The target was a DUF503 domain-containing protein from Selenomonadales, possibly a single domain of the full protein. Its binding site was a face of β-strands rich in small and aliphatic side chains, with polar residues and loops around it.

Target sequence: MFVAVCIIDLFLPGAGSLKGKRQILKSIIERIKARTNASVAETDAQDLWQRAVIAVAMVSGDKALLERQISIIRRIVEDNAEVEQVDFTVEYL

Starting sequence of the 68-residue minibinder: MNPAEMSLFEITKAFLRAAMEQKTEEEAKERARELGEEFIKKGASKSWVEVGVKVIVDQAPNIIKLAQ

The predicted pose of the binder on its target:
């Protein structure tokens, strides 16, 4: 069994409210869930609507699948014009 | 490691390891909630512990299936 954890730290320069932040994050999370078998959780930085942290966990019997899904997640984040990636860290269990 | 000093990664990995030791989905979810309470009492970030619990609740079926 292979387990991967991704922690994605984001800057949202155009977010003008917590509602705006939530909408941007919802789009990213939905795209991740549509293309992977990941569990996705956000940590809300309280009143910091221009920052967000997303935790992603994936479990598989196939490590190559996890690596491909991590690449998909990187692209989803990189392709989103409303966020800048501050950090993208992956660790395997 | 002291839960108050653990990163989000370390907390999440500890939850996943604890769940892998369980025999059923229900035991894994229960263990995650118990571990979460312990970590918060020992000074871990509440929001990071909540991430760990959510991950296990969502992934328990897969963790148990694959750990067999």
């Amino acid at each position: 069994m292979f387990v991967a954890v991704c922690i994605i730290d984001l800057f949202l320069p155009g977010a003008g409210s917590l509602k705006g932040k939530r909408q941007i994050l919802k789009s990213i999370i939905e795209r991740i869930k549509a293309r992977t078998n990941a569990s996705v959780a956000e940590t809300d930085a309280q009143d910091l609507w221009q920052r967000a942290v997303i935790a992603v966990a994936m479990v598989s019997g196939d490590k190559a699948l996890l690596e491909r899904q991590i690449s998909i997640i990187r692209r989803i984040v990189e392709d989103n014009a409303e966020v800048e990636q501050v950090d993208f860290t992956v660790e395997y269990l | 490691m002291n839960p108050a000093e653990m990163s989000l990664f370390e907390i999440t990995k500890a939850f996943l390891r604890a769940a892998m030791e369980q025999k059923t989905e229900e035991e894994a979810k229960e263990r995650a909630r118990e571990l979460g309470e312990e970590f918060i009492k020992k000074g871990a970030s509440k929001s990071w512990v909540e991430v760990g619990v959510k991950v296990i609740v969502d992934q328990a079926p897969n963790i148990i299936k694959l750990a067999q």

The binder began with helices 1 and 3 laid against this face. All structures and outcomes here were computed, so the rankings reflect predictions and no affinity was measured. Each step made one or more replacements in the running best, initially the starting design, and only improvements were carried forward.

The first step was L66→R in helix 3, where leucine had rested against target M1, V59 and S60. Relative to the running best, predicted affinity was lowered. Arginine only grazed target M1, suggesting that a long, charged side chain made poor use of this largely nonpolar patch. Leucine stayed.

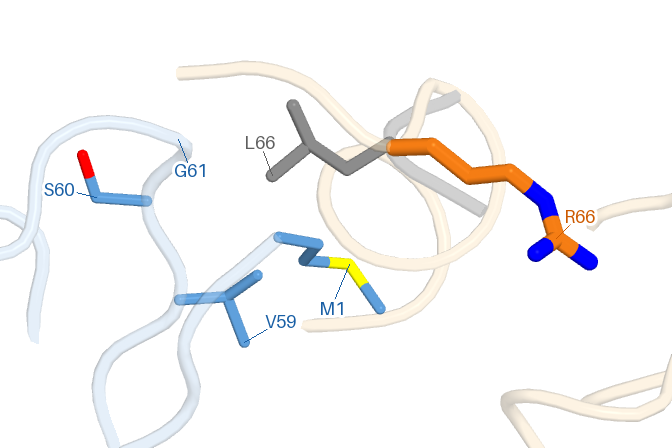
L66→R with the old side chain in gray, the new one in orange, and target M1, V59, S60 and G61 in blue. The close-ups each come from a single predicted structure, whose polar contacts are dashed; the text counts only contacts that most of the models share.

Next came R17→K in helix 1, whose arginine had leaned on target L93. The target was predicted to be bound about as well as by the running best. Lysine kept the positive charge but scarcely reached target L93, so that contact probably contributed little. Arginine stayed.

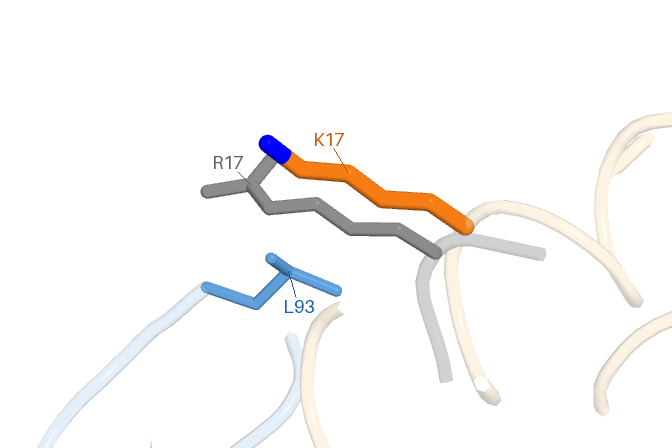
R17→K beside target L93.

L66→Q returned to the leucine lying against target M1, V59 and S60. Set against the running best, the variant's computed affinity came out behind. Glutamine kept contact with target M1 and hydrogen-bonded to the backbone of target G61, while binder R17 left target L93. In this background, the new bond apparently did not repay the lost nonpolar packing.

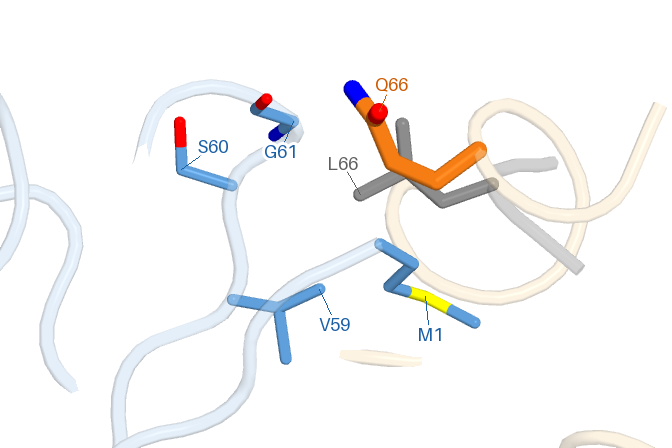
L66→Q near target M1, V59, S60 and G61.

F9→L + V51→A changed both contact helices. The phenylalanine in helix 1 had covered target V5, I7, T89, V90 and E91, and the valine in helix 3 had met target A41 and T43. Modelled affinity was raised, and this variant became the running best. Leucine retained target V5, I7 and E91, while alanine made only glancing contact. Binder S47 gained a hydrogen bond to the backbone of target D44 and binder W48 settled on target T43, although binder D58 lost its hydrogen bond to target S39. Smaller side chains may have let the helices seat better, but neither replacement could be credited alone.

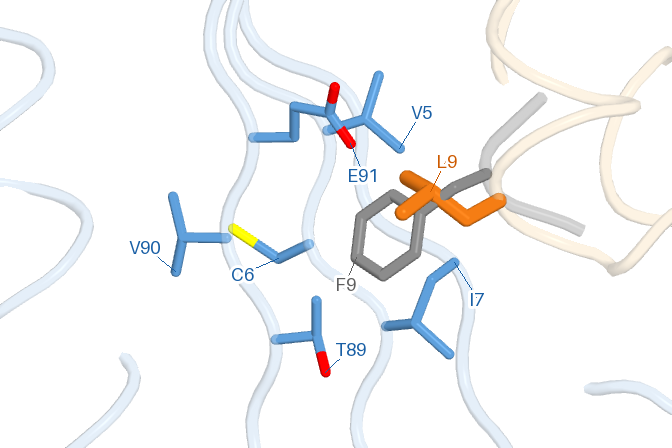
F9→L among target V5, I7, T89, V90 and E91.

T12→K + M20→A altered helix 1, where threonine had touched target V5 and methionine had touched target M1. The target was expected to be bound far worse than by the running best. The binder could not be placed reliably, leaving no new contacts to interpret. Lysine may have forced bulk and charge against the nonpolar strands, though removing the methionine could also have mattered.

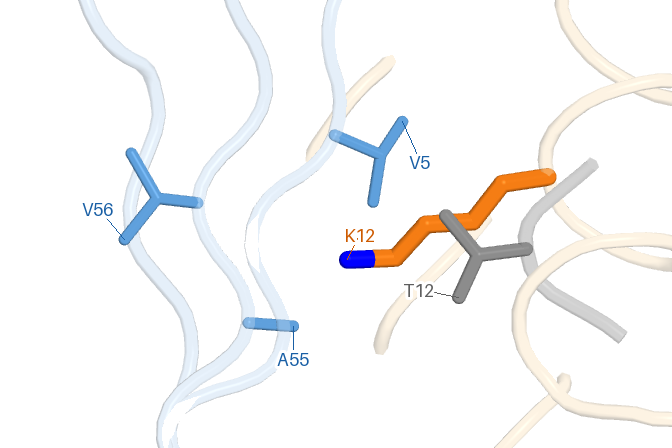
T12→K with target V5, A55 and V56.

A32→V lay in helix 2, where alanine had made no consistent contact with the target. Its predicted affinity came out ahead, and the replacement joined the running best. Valine made no consistent contact either, so the interface did not explain the gain. A change in packing within the binder was one possibility.

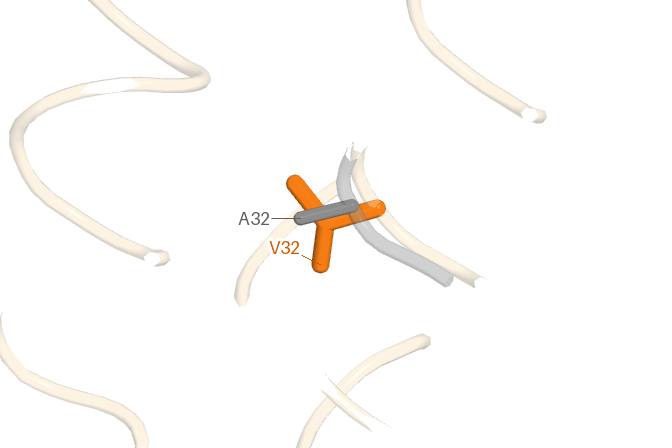
A32→V, with no target residue near enough to be drawn.

S47→Y replaced the helix 3 serine that sat against target D44 and hydrogen-bonded to its backbone. Computed affinity was lowered relative to the running best. Tyrosine lost that bond and merely brushed target T43. Both side chains carry a hydroxyl, but the ring probably held it too far out to serve the same backbone partner.

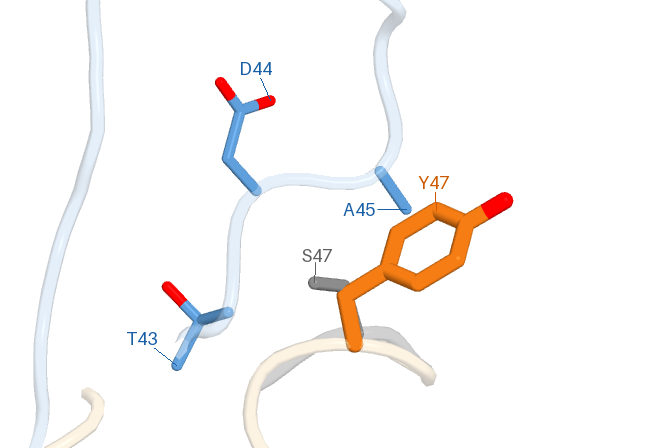
S47→Y beside target T43, D44 and A45.

L8→P changed a helix 1 leucine in contact with target I7. Binding was predicted to be far worse than for the running best. Proline still touched target I7, and helix 3 even gained backbone hydrogen bonds to target T43, so the contacts did not account for the drop. Proline lacks the amide hydrogen used in helical bonding and restricts the backbone, which may have disturbed helix 1.

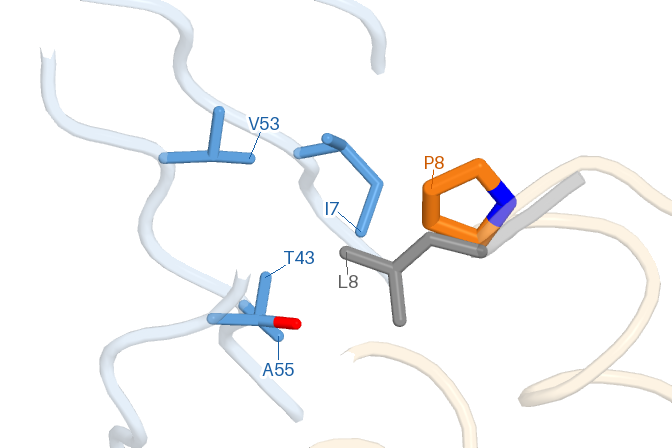
L8→P near target I7, T43, V53 and A55.

K54→H + L66→A involved helix 3 alone. Lysine had lain on target A41, and leucine on target M1, V59 and S60. Modelled affinity came out about even, and neither replacement was kept. Histidine held target A41, whereas alanine kept only target M1. Binder I63 lost target V59, but binder D58 regained its hydrogen bond to target S39. Either the leucine's bulk was dispensable or the other changes offset its loss.

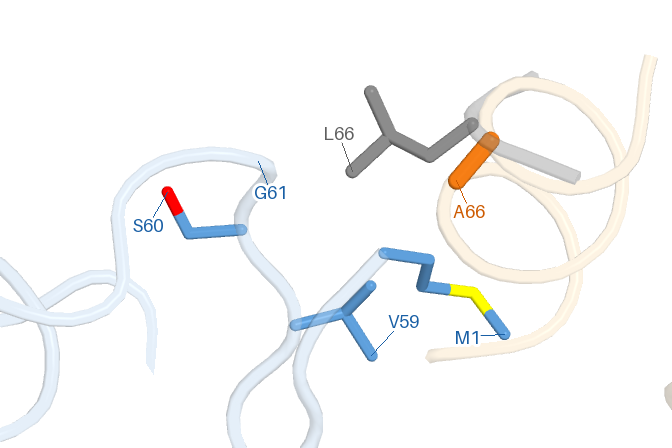
L66→A with target M1, V59, S60 and G61.

L8→R revisited the leucine on target I7. Predicted affinity was sharply lowered. Arginine kept target I7, reached target V53 and formed a salt bridge with target D44. Those additions may have been outweighed by the cost of drawing a charged group out of water and into nonpolar surroundings. More contacts did not guarantee a better ranking.

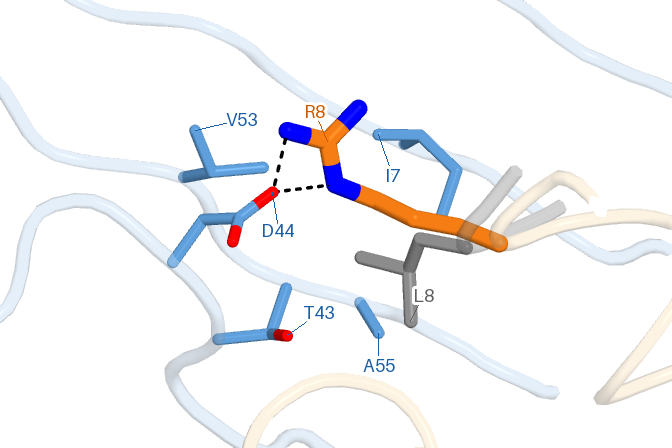
L8→R among target I7, T43, D44, V53 and A55.

L16→A shortened the helix 1 leucine that rested on target V3 and L93. The target was predicted to be bound far better, and this variant became the running best. Alanine itself hardly reached either residue, but binder R17, A51 and I63 gained contact with target L93, T43 and M1, respectively. Because these gains spanned both helices, the leucine may have been propping the binder away from the strands.

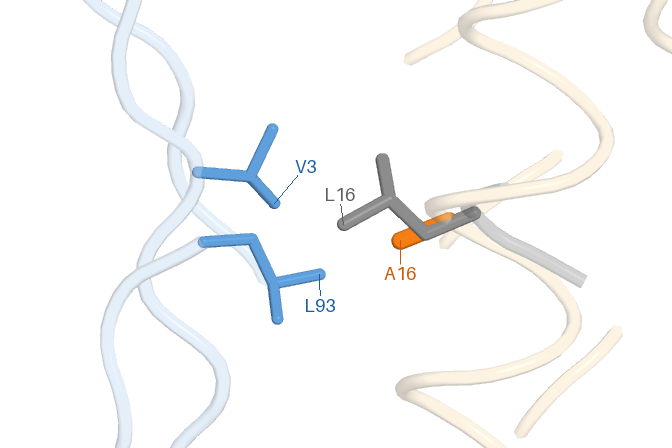
L16→A facing target V3 and L93.

R17→L replaced the arginine that now lay on target L93 again. Computed affinity came out about level with the running best, so arginine stayed. Leucine made the same contact. Together with the earlier lysine variant, this suggested that the position needed neither a positive charge nor one particular shape.

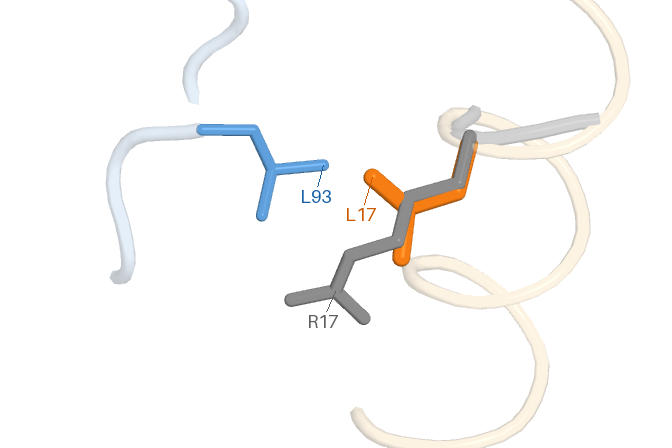
R17→L beside target L93.

T12→D + V55→M changed the threonine on target V5 and a helix 3 valine nestled among target S39, V40, A41, A55 and A57. Modelled affinity was greatly lowered. Aspartate only skimmed target V5, I7 and A55. Methionine reached target V56 but gave up V40 and A41, and binder K54 also lost target A41. A carboxylate on a nonpolar surface and a long side chain in a tight space were both plausible causes, which this step could not separate.

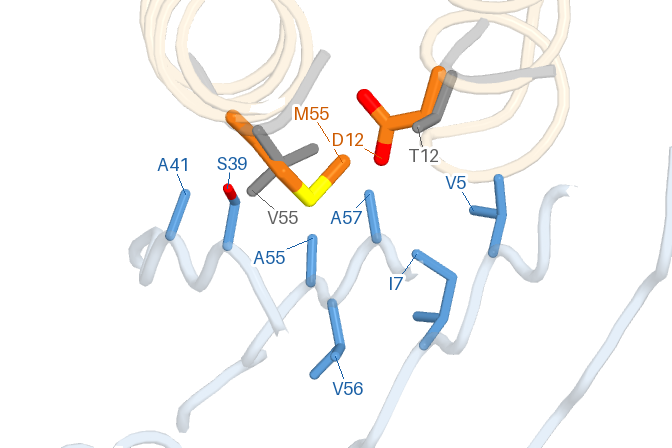
T12→D + V55→M with target V5, I7, S39, A41, A55, V56 and A57.

Q59→W replaced a helix 3 glutamine that hydrogen-bonded to target S39 and the backbone of target N37, while also touching target A57 and V59. Binding was expected to be far worse than for the running best. Tryptophan spread onto target V3 and M58 but made neither hydrogen bond, and binder N62 and I63 lost target V59 and M1, respectively. The ring probably sacrificed a specific polar fit and displaced its neighbours.

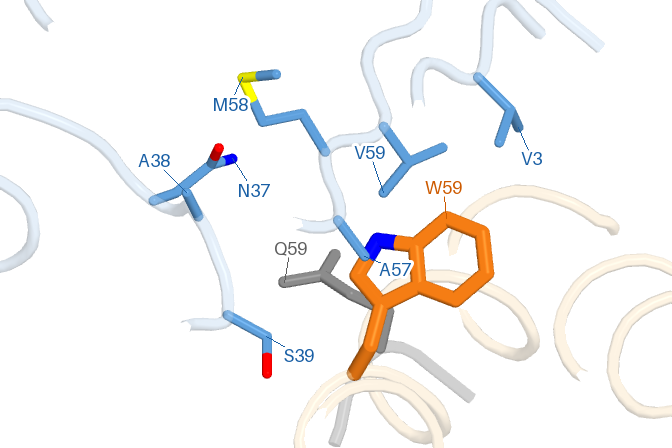
Q59→W among target V3, N37, S39, A57, M58 and V59.

L66→Y put an aromatic ring where leucine met target M1, V59 and S60. Predicted affinity came out about even, and leucine stayed. Tyrosine preserved those contacts and added target G61, while binder A51 slipped off target T43. This end of the site seemed to have room for a ring without rewarding it.

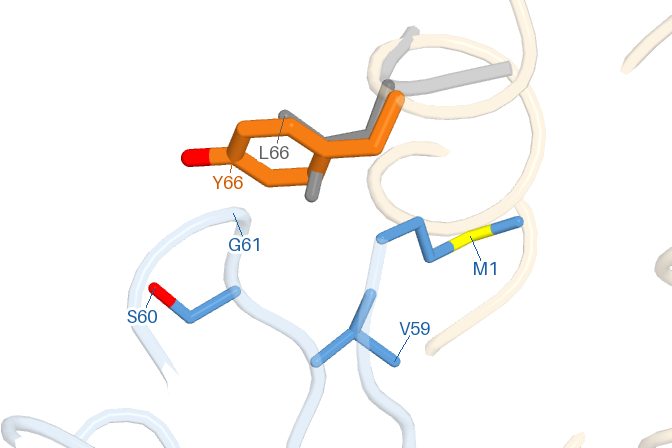
L66→Y near target M1, V59, S60 and G61.

L9→W + K54→M changed the leucine on target V5, I7 and E91 and the lysine on target A41. Computed affinity was lowered by a wide margin. Tryptophan reached target T89 but lost V5, methionine kept target A41, and binder A51 left target T43. Excess bulk at binder position 9 seemed the likelier cause, consistent with the earlier step that included F9→L, although neither step isolated that position.

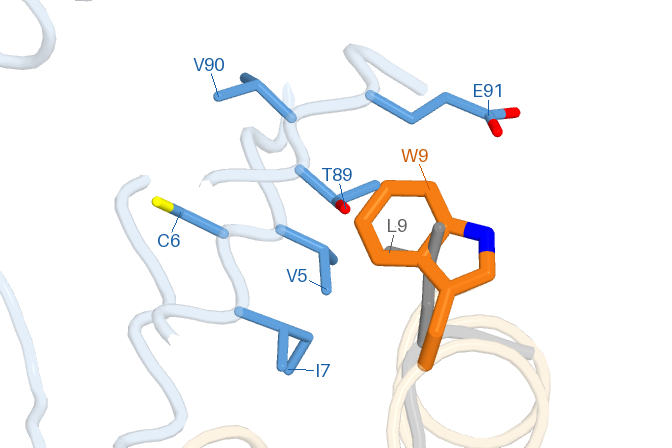
L9→W among target V5, I7, T89, V90 and E91.

W48→L exchanged the helix 3 tryptophan lying on target T43. The target was predicted to be bound about as well as by the running best, which stayed unchanged. Leucine maintained the contact with target T43, amid gains and losses elsewhere, so the large ring appeared unnecessary.

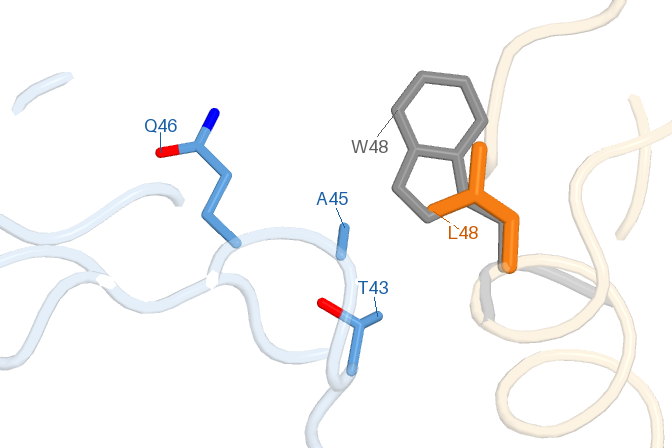
W48→L beside target T43, A45 and Q46.

W48→K + L66→Q made polar replacements of the tryptophan on target T43 and the leucine on target M1, V59 and S60. Modelled affinity came out about even, and neither was kept. Lysine scarcely met target T43, while glutamine touched target M1 and S60 and again bonded to the G61 backbone. L66→Q alone had fallen behind in the starting design, so its cost apparently depended on the rest of the binder.

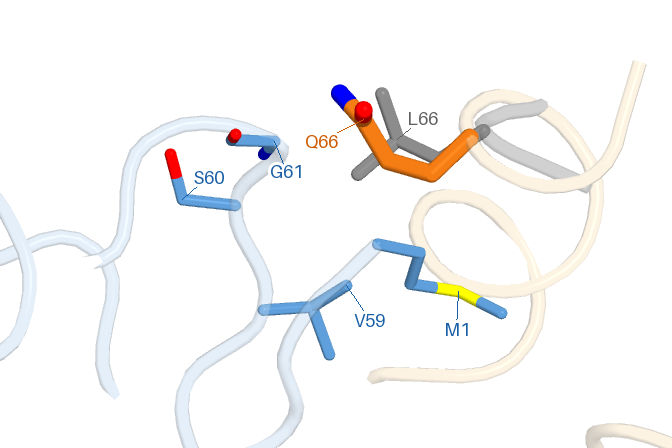
L66→Q with target M1, V59, S60 and G61.

V55→Y replaced the valine among target S39, V40, A41, A55 and A57. Predicted affinity was steeply lowered. Tyrosine lost target V40 and A41, and binder L9, R17 and A51 parted from target I7, L93 and T43, respectively. The ring probably wedged the surfaces apart, a reading that also fitted the earlier variant containing V55→M.

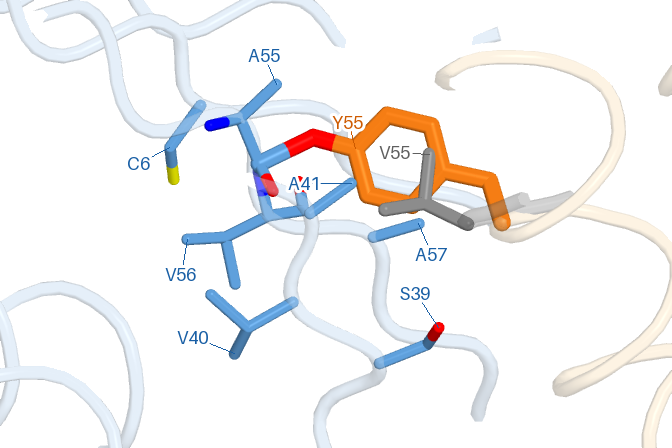
V55→Y among target S39, V40, A41, A55, V56 and A57.

The best design in the series carried F9→L + L16→A + A32→V + V51→A. Its predicted binding ranked far above that of the start, and its interface was modelled with confidence.

Final sequence: MNPAEMSLLEITKAFARAAMEQKTEEEAKERVRELGEEFIKKGASKSWVEAGVKVIVDQAPNIIKLAQ

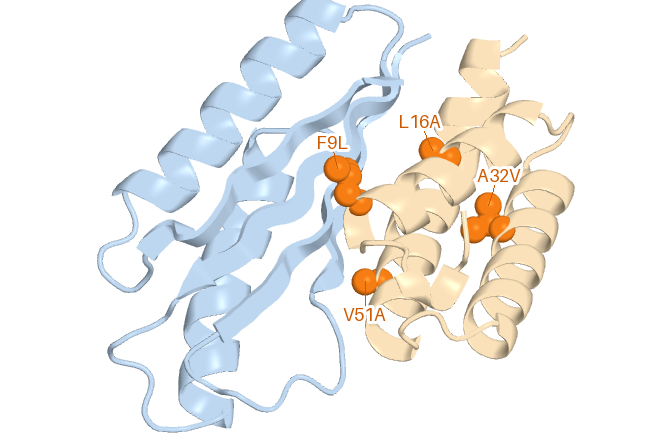
The final complex, with the target in pale blue, the binder in pale orange, and the side chains that differ from the start as orange spheres.

The predictions favored a close fit of modest side chains against the target's strands. Binder L8, L9 and T12 covered the patch at target V5 and I7, while binder V55 sat among target A41, A55 and A57. Alanine was strongly preferred to leucine at binder position 16, and alanine at 51 was favored in combination with leucine at 9. Binder S47 and Q59 supplied polar groups of suitable reach for the target's D44 backbone and its N37 backbone and S39, respectively. Valine at binder position 32 helped without a steady contact.

Binder positions 17 and 48 were tolerant, and 66 was served most reliably by leucine or tyrosine. The predictions argued against proline or arginine at binder position 8 and large rings at 47, 55 or 59. Charge at 12 and tryptophan at 9 also looked best avoided, although that evidence came only from paired replacements.